# Designing a minibinder for a halobacterial universal stress protein

The target is a nucleotide-binding universal stress protein of the UspA family, from Halobacteria.

Target sequence: MTLVVPYDNSELSKTALIRAAQFSTVFDQRVVAVSVVPRNNTTYARERDWIGSNERFDTEAVVTTLRESVAKIAPEATFDHISVGRDAPSGTIANKIRRFARQNDASIVFVGSENAGRIVGTLTVGSSVTTDRSYETMIIPHAKPVKIKELETALPTPPEIQ

Starting binder: HTSVDEAIDEIESSIEEMISDGESIEDILKEIKKAIRKIIRAENRILRNEDPAERRKKIYDLDEMMVFLIELYKELKKRKKKN

Modelled complex:
Amino acid sequence: MTLVVPYDNSELSKTALIRAAQFSTVFDQRVVAVSVVPRNNTTYARERDWIGSNERFDTEAVVTTLRESVAKIAPEATFDHISVGRDAPSGTIANKIRRFARQNDASIVFVGSENAGRIVGTLTVGSSVTTDRSYETMIIPHAKPVKIKELETALPTPPEIQ
Amino acid sequence: HTSVDEAIDEIESSIEEMISDGESIEDILKEIKKAIRKIIRAENRILRNEDPAERRKKIYDLDEMMVFLIELYKELKKRKKKN
Repeated sequence: MTLVVPYDNSELSKTALIRAAQFSTVFDQRVVAVSVVPRNNTTYARERDWIGSNERFDTEAVVTTLRESVAKIAPEATFDHISVGRDAPSGTIANKIRRFARQNDASIVFVGSENAGRIVGTLTVGSSVTTDRSYETMIIPHAKPVKIKELETALPTPPEIQ
Repeated sequence: HTSVDEAIDEIESSIEEMISDGESIEDILKEIKKAIRKIIRAENRILRNEDPAERRKKIYDLDEMMVFLIELYKELKKRKKKN
């Protein structure tokens, strides 16, 4: 079984990858990061810092950038990508992620999702992915707010382990 | 008080009792895994069913407990490995 992380270089997807890496030490499962890449969608890539503001879209360069970004955060994670058409609707992207999770025997999918308001728009892939019952879903709605050591000192009774 | 606060208190109390009672590190690790899964399911339920503005504190509190459990697991596993 695996821990699957849809990854797009956003702060929420980076937080999701960090959480998956932490969970891999607890559940002894591999982390698999997956990026869905809309071919030749320069605007989409620039918005996610996959390419510079003056760079042209090059799929191999984008994939390399994403793979390196994943490796910096979670060096033991594997990385895969799924190419889709430039203007692929969000429902197509979500279905690709769900199928990928099933094909990789996912136990948990870690989805970074901005919640800027109501349910509309900002959870494009998250809502569709979270309705699949073949795996558990962990939704990451915020960047990590507290360092782990600071959280331990704030709790009333950290265990006294000999 | 919310049911989230009660669930967090129950998880903390259960683990604290196991440690105080001298239960094995292996049994405590198993209970921590179980607690982490309960938190995942609770967060999932809240995110699907509650308004974003009203659920923010609940998700933050559960995430803090999650982080604590992950670090406790790592600490105990390190001690078991040395023994």

All structures and binding effects here are computed estimates, and none has been tested by experiment.

1. After the binder swaps E16Q/R41L/R79L, does predicted binding go down? Result: No, it stays about level, and the starting design remains the incumbent, the best so far. In helix 2, Leu41 gives up arginine's salt bridge to the target's Glu136, while the binder shifts and brings its Ile40 against that residue. Gln16 in helix 1 only grazes the target's Ala154, and position 79 in helix 3 stays unengaged.

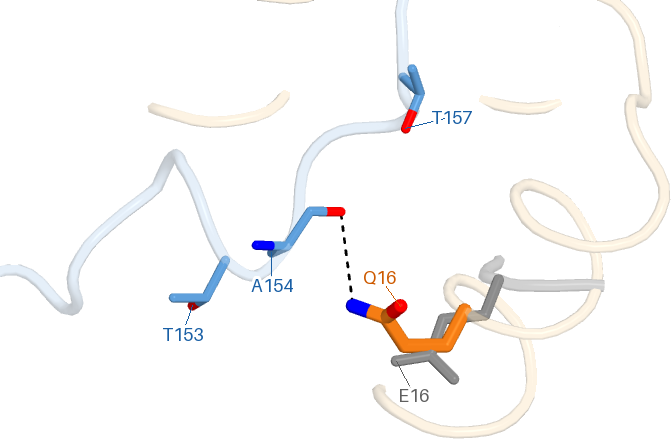
E16Q near the target's Thr153, Ala154 and Thr157, with the old side chain gray, the new one orange and target residues blue. These views use one predicted model apiece and draw its polar contacts as dashes; some don't hold up in repeat predictions, and the text doesn't count them.

2. Is F68Y/R79K a neutral change for modeled binding? Result: Yes, roughly neutral, so neither swap is kept. Both are conservative changes in helix 3. Although the pose shifts, tyrosine rests on the target's Leu151 as phenylalanine did, and Lys79, like the arginine, finds no lasting partner.

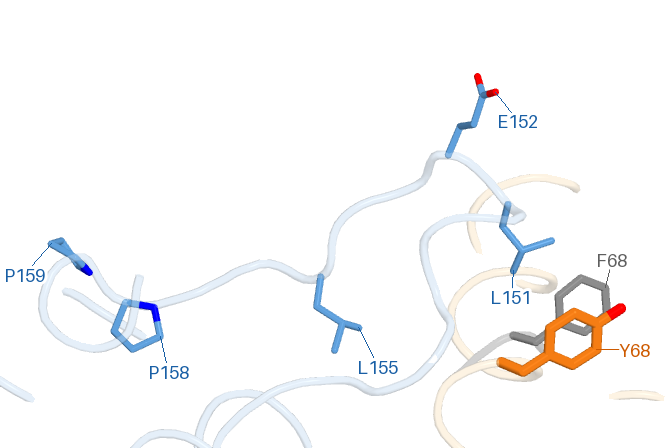
F68Y beside the target's Leu151, Glu152 and Leu155.

3. Is the E64P/M66R variant predicted to bind more strongly than the incumbent? Result: No, more weakly, and it is dropped. In helix 3, Glu64 lay against the target's Leu151, and Met66 against its Phe23 and Met138. The variant has no reliable modeled pose. Proline may disrupt the helix, and arginine may push a charge into a greasy patch, but the effects cannot be separated.

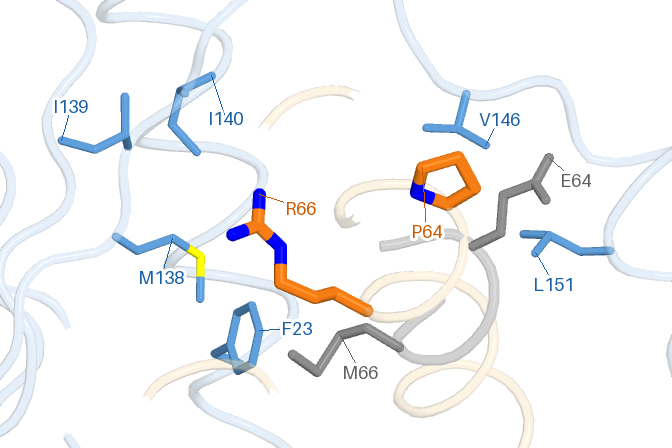
E64P/M66R with the target's Phe23, Met138 and Leu151.

4. Does R41A/F68H strengthen the binder's computed hold on the target? Result: No, it stays roughly where it was, and the incumbent stands. Ala41 cannot form the salt bridge to the target's Glu136, and the more polar His68 only brushes its Leu151. Neither original contact seems essential in this design.

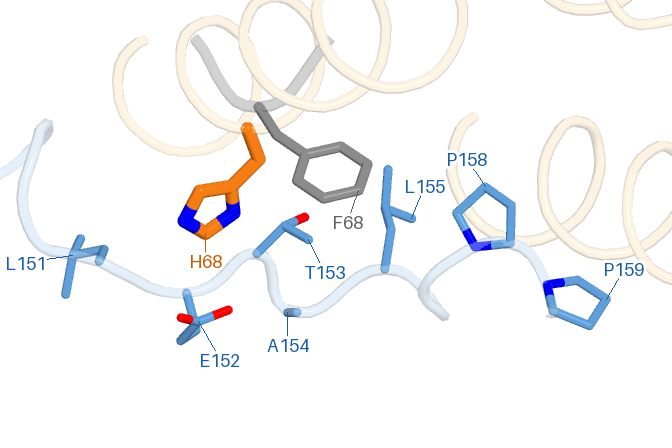
F68H near the target's Leu151, Ala154 and Leu155.

5. Is L29R/R55E expected to strengthen, weaken or preserve binding? Result: It strengthens it greatly, by this estimate, and the variant becomes the incumbent. Leu29 in helix 2 had no stable contact, whereas arginine lies against the target's Val26 and hydrogen-bonds to its backbone. The binder repositions, bringing its Ile32 onto Val26 and its Tyr73 onto the target's Thr25. Position 55 in helix 3 is unengaged before and after. Arginine's long stem and hydrogen-bonding tip offer the likelier explanation, though the swaps were not tried separately.

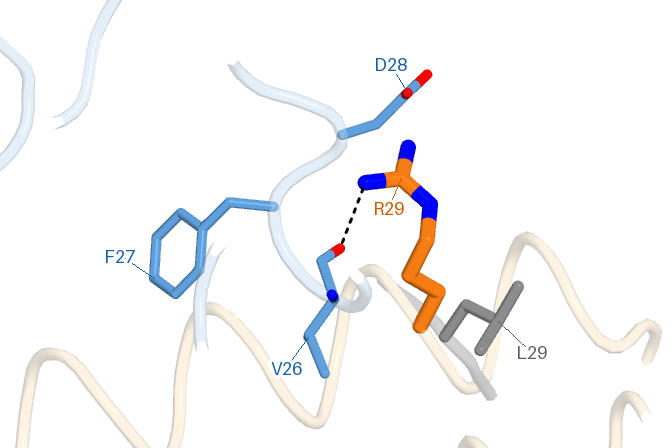
L29R by the target's Val26, Phe27 and Asp28, with the old binder overlaid on the new pose.

6. Predicted gain, loss or no change from K38E/E71L? Result: A large loss, so both swaps are discarded. In helix 3, Leu71 adds hydrophobic contact with the target's Ile148 and Leu151, where glutamate had no steady hold. Position 38 in helix 2 remains unengaged. However, the binder moves, its Arg29 and Ile32 leave the target's Val26, and its Arg48 approaches the like-charged target residue Arg133. These changes probably outweigh the added packing.

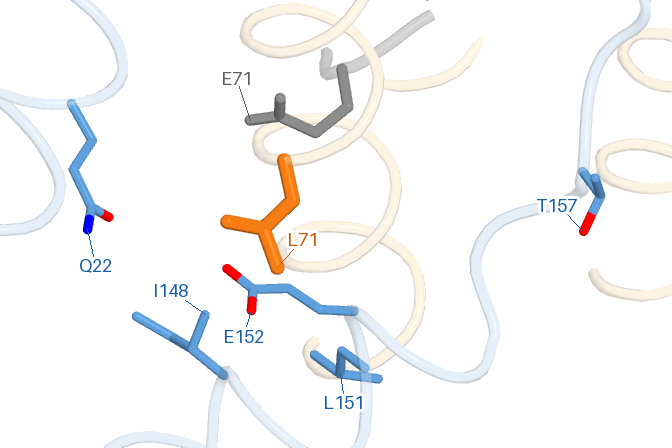
E71L near the target's Gln22, Ile148 and Leu151.

7. After R37K/Y73F, does modeled binding fall? Result: No, it stays about level, and the incumbent is unchanged. Lys37 in helix 2 covers the target's Phe27 as arginine did, and Phe73 in helix 3 keeps tyrosine's contacts with the target's Thr25 and Val26. The binder's Lys33 slips off Val26. The hydroxyl at position 73 appears dispensable.

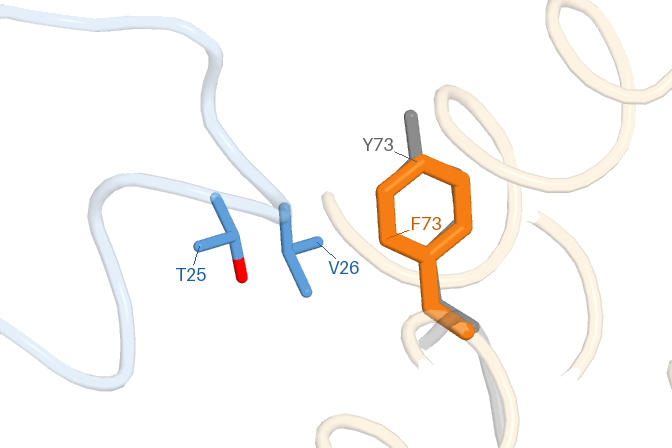
Y73F against the target's Thr25 and Val26.

8. Is R37I/I70F/K74W neutral for predicted binding? Result: No, it is detrimental and is not kept. Each new side chain touches more of the target: Ile37 adds Glu136 to Phe27, Phe70 adds Ile148 to Gln22, Phe23 and Val26, and Trp74 reaches Thr25, Leu151 and Glu152 where lysine only skimmed Thr25. Yet the binder's Arg29 and Ile32 lose Val26. The bulkier rings on helix 3 may lever the binder out of position.

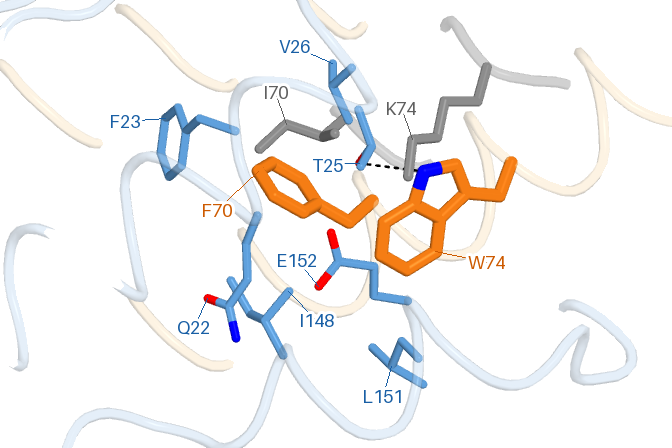
I70F/K74W among the target's Phe23, Thr25, Val26, Ile148 and Leu151.

9. Is the R37Y/L47I variant a stronger modeled binder than the incumbent? Result: No, about equivalent, and it is set aside. In helix 2, Tyr37 keeps arginine's contact with the target's Phe27 and extends to Ile108 and Glu136 as the pose shifts. Ile47 meets the target's Ile139 just as leucine did. The wider contact brings no evident benefit.

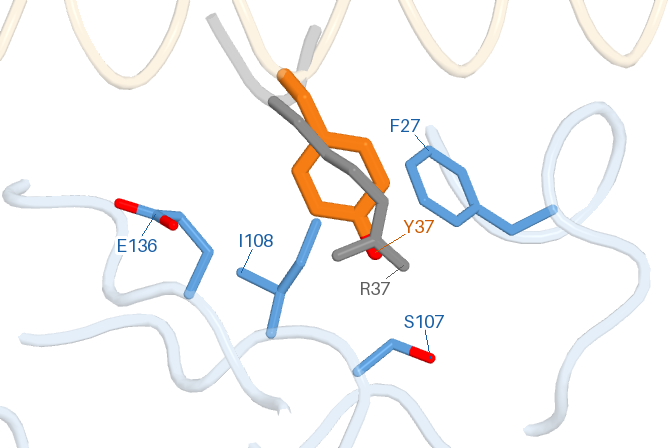
R37Y with the target's Phe27, Ile108 and Glu136.

10. Does I32V/L47Y strengthen the predicted hold? Result: No, binding gets much weaker, and the variant is dropped. These helix 2 positions sat against the target's Val26 and Ile139, respectively, and no dependable pose emerges after the swaps. Tyrosine may be too large for a site that accepts leucine or isoleucine, but the shortening at position 32 could also contribute.

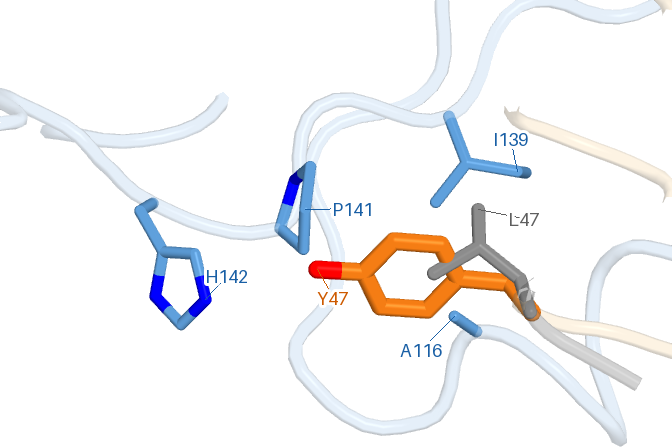
L47Y near the target's Ile139, Pro141 and His142, with the variant overlaid on the earlier pose.

11. Is K57N/K74S estimated to strengthen, weaken or preserve binding? Result: It weakens it sharply, by this estimate, so the incumbent stays. In helix 3, position 57 has no steady contact either way, and Ser74 loses only lysine's light touch on the target's Thr25. Those local changes do not explain the drop. The whole binder shifts, though, toward the target's Pro141, and its Arg29 and Ile32 again release the target's Val26.

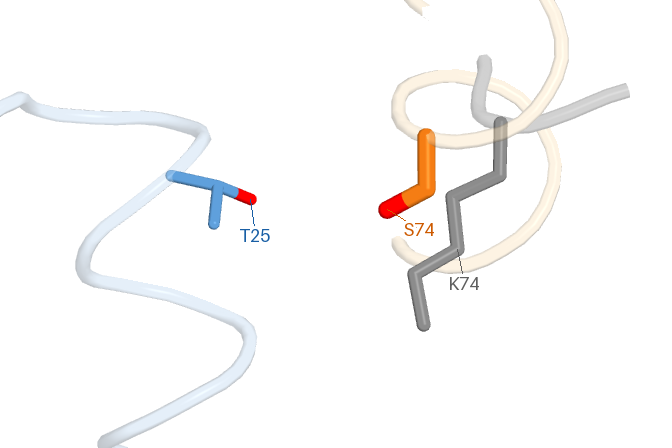
K74S near the target's Thr25, with the old binder overlaid on the new pose.

12. Computed gain, loss or no change from I32T/F68Y/K80Y? Result: A gain, and all three swaps enter the new incumbent. Phe68 has no steady contact in the previous incumbent, but Tyr68 lies across the target's Lys149, Leu151 and Ala154. Thr32, branched like isoleucine, stays on the target's Val26, where the binder's Ile36 replaces its Lys33. Tyr80, late in helix 3, just reaches the target's Ile161. Tyr68 plausibly helps, although it was part of a neutral variant earlier and is not isolated here.

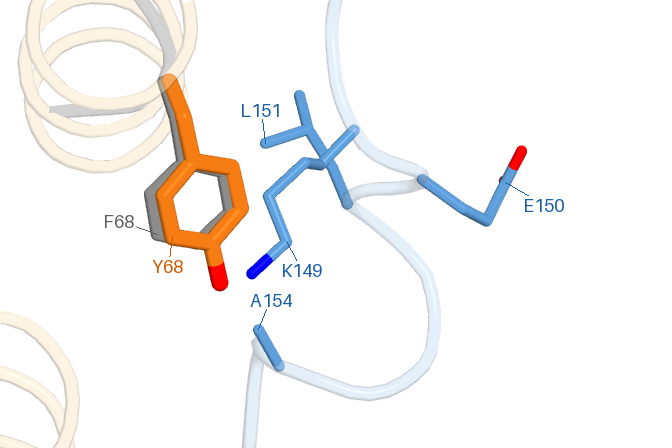
F68Y with the target's Lys149, Leu151 and Ala154, the old binder overlaid on the new pose.

13. After S20N/N44V, does predicted binding go down? Result: Yes, it does, and neither swap is kept. Asn44 in helix 2 hydrogen-bonds to the backbone of the target's Thr137, which valine's side chain cannot do. Position 20 in helix 1 grazes the target's Pro156 either way. The lost bond is the likelier cause, despite a new contact between the binder's Tyr60 and the target's Lys144.

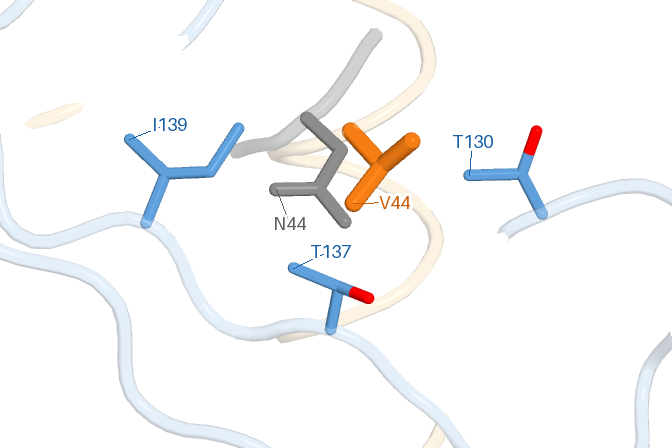
N44V beside the target's Thr130, Thr137 and Ile139.

14. Is R29P/E71Q neutral for modeled binding? Result: No, it is highly detrimental and is discarded. Pro29 loses both arginine's packing and its hydrogen bond at the target's Val26. Glu71 now touches the target's Ile148 and Leu151, and glutamine keeps only the latter. The binder shifts, also pulling its Arg37 off the target's Phe27. This fits an anchoring role for Arg29, though the second swap may share the blame.

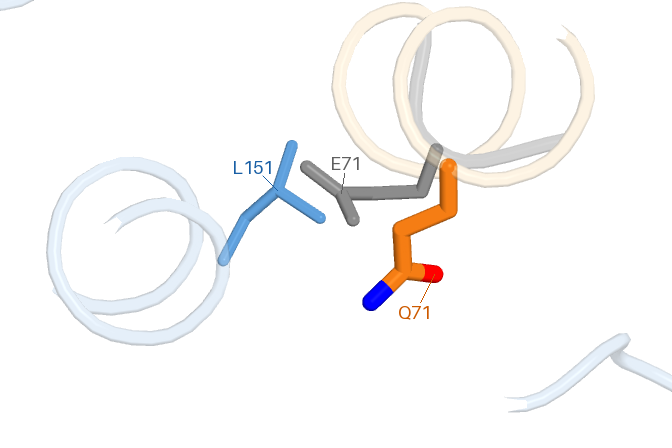
E71Q near the target's Leu151, with the old binder overlaid on the new pose.

15. Is the E16R/Y60E/M66I variant expected to bind more strongly than the incumbent? Result: No, about equally, so it is not adopted. Arg16 turns a faint contact with the target's Ala154 into a backbone hydrogen bond. In helix 3, Glu60 trades tyrosine's glancing contacts with the target's Val146 and Lys147 for a salt bridge to its Lys144. Ile66 keeps the target's Phe23 but loses Met138, which may offset the new polar contacts.

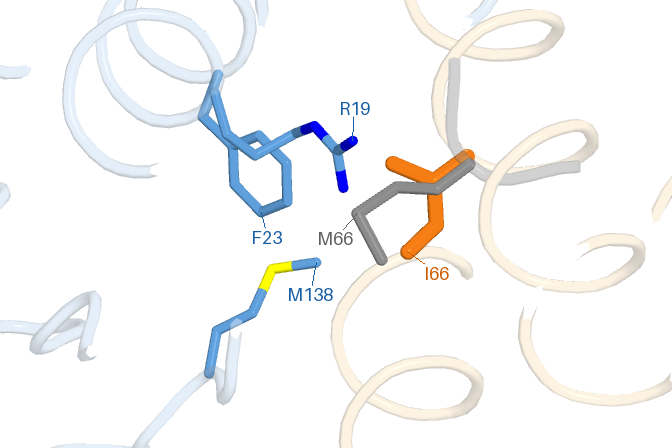
M66I with the target's Arg19, Phe23 and Met138.

16. Does E50W/Y73N strengthen the computed hold? Result: No, binding becomes far weaker, and the incumbent stands. Loop position 50 stays unengaged. The smaller Asn73 keeps the target's Val26 but loses Thr25, and the binder's Arg29, Thr32 and Ile36 all stop packing against Val26. New polar contacts from the binder's Lys77 to the target's Thr25 and Asp28 do not rescue it. Since phenylalanine was tolerated at position 73, the ring probably supports this cluster.

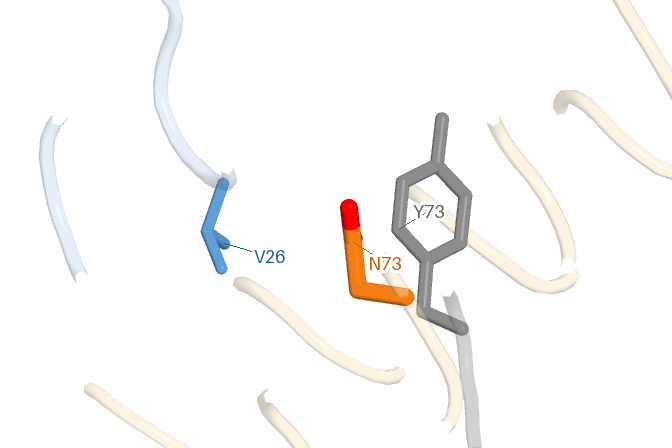
Y73N by the target's Val26, with the old binder overlaid on the new pose.

17. Is I19M/K33L predicted to strengthen, weaken or preserve binding? Result: It weakens it greatly, by this estimate, and both swaps are dropped. Met19 in helix 1 loses isoleucine's contact with the target's Pro156, while Leu33 in helix 2 stays on the target's Phe27 as lysine did. The binder slides, moving its Arg29 and Thr32 from the target's Val26 to Phe27, apparently a poorer arrangement. Either swap could be responsible.

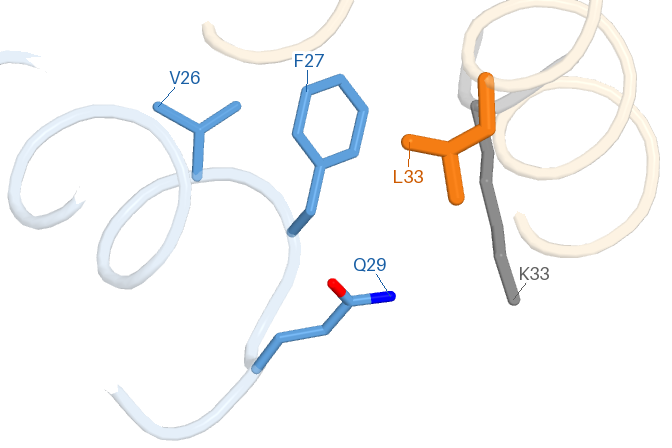
K33L near the target's Val26, Phe27 and Gln29.

18. Modeled gain, loss or no change from I36M/Y60E? Result: A gain, and the variant becomes the incumbent. Met36 in helix 2 meets the target's Phe23, Val26 and Phe27 as isoleucine did, perhaps fitting better because it is more flexible. Glu60 again replaces glancing contacts with a salt bridge to the target's Lys144, this time with the binder's Met66 intact. The binder's Ile40 gains the target's Ile108, while its Glu71 and Tyr73 lose the target's Leu151 and Thr25, respectively. Neither swap can be credited alone.

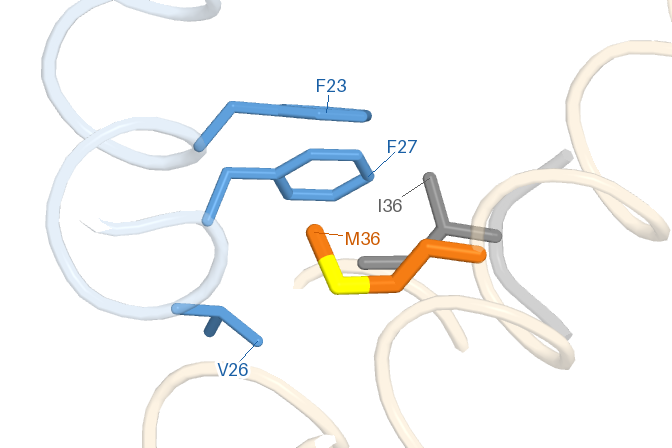
I36M against the target's Phe23, Val26 and Phe27.

The best design overall carries L29R/I32T/I36M/R55E/Y60E/F68Y/K80Y. It has a confidently modeled interface and is predicted to bind far better than the starting design.

Final binder: HTSVDEAIDEIESSIEEMISDGESIEDIRKETKKAMRKIIRAENRILRNEDPAEERKKIEDLDEMMVYLIELYKELKKRYKKN

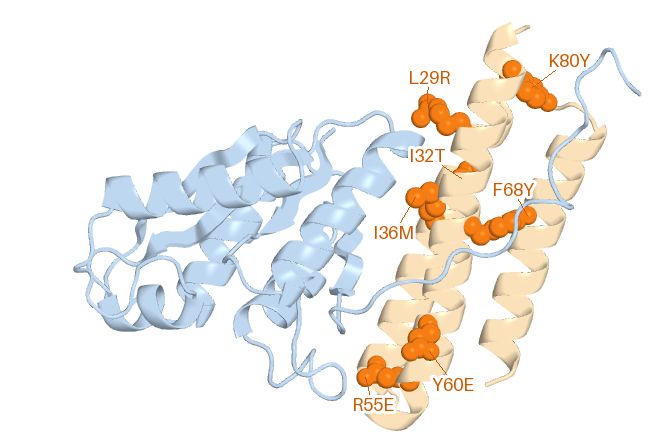
The final complex, with the target pale blue, the binder pale orange and side chains that differ from the start as orange spheres.

What does this target want from a binder? The predictions favor, above all, close cover of its hydrophobic Phe23, Val26 and Phe27. On the binder, that means arginine at 29 to reach the Val26 backbone, isoleucine or threonine at 32, an aromatic ring at 73, and nonpolar side chains such as Met36, Ile40, Met66 and Ile70. Position 37 accepts arginine, lysine or tyrosine.

Around that patch, the favored design pairs the binder's Asn44 with the target's Thr137 backbone, a medium aliphatic residue at 47 with Ile139, Tyr68 with Lys149 and Leu151, and Ile19 with Pro156. Its acidic Glu12, Glu60 and Asp63 meet the target's Lys149, Lys144 and Arg19, respectively.

Since swaps were always combined, the cautions are inferences. The predictions disfavor proline at binder positions 29 and 64, a charge at 66, a large ring at 47, and loss of the hydrogen-bonding group at 44 or the ring at 73. Most consistently, they disfavor variants that loosen the hold on the target's Val26, even when contacts are gained elsewhere.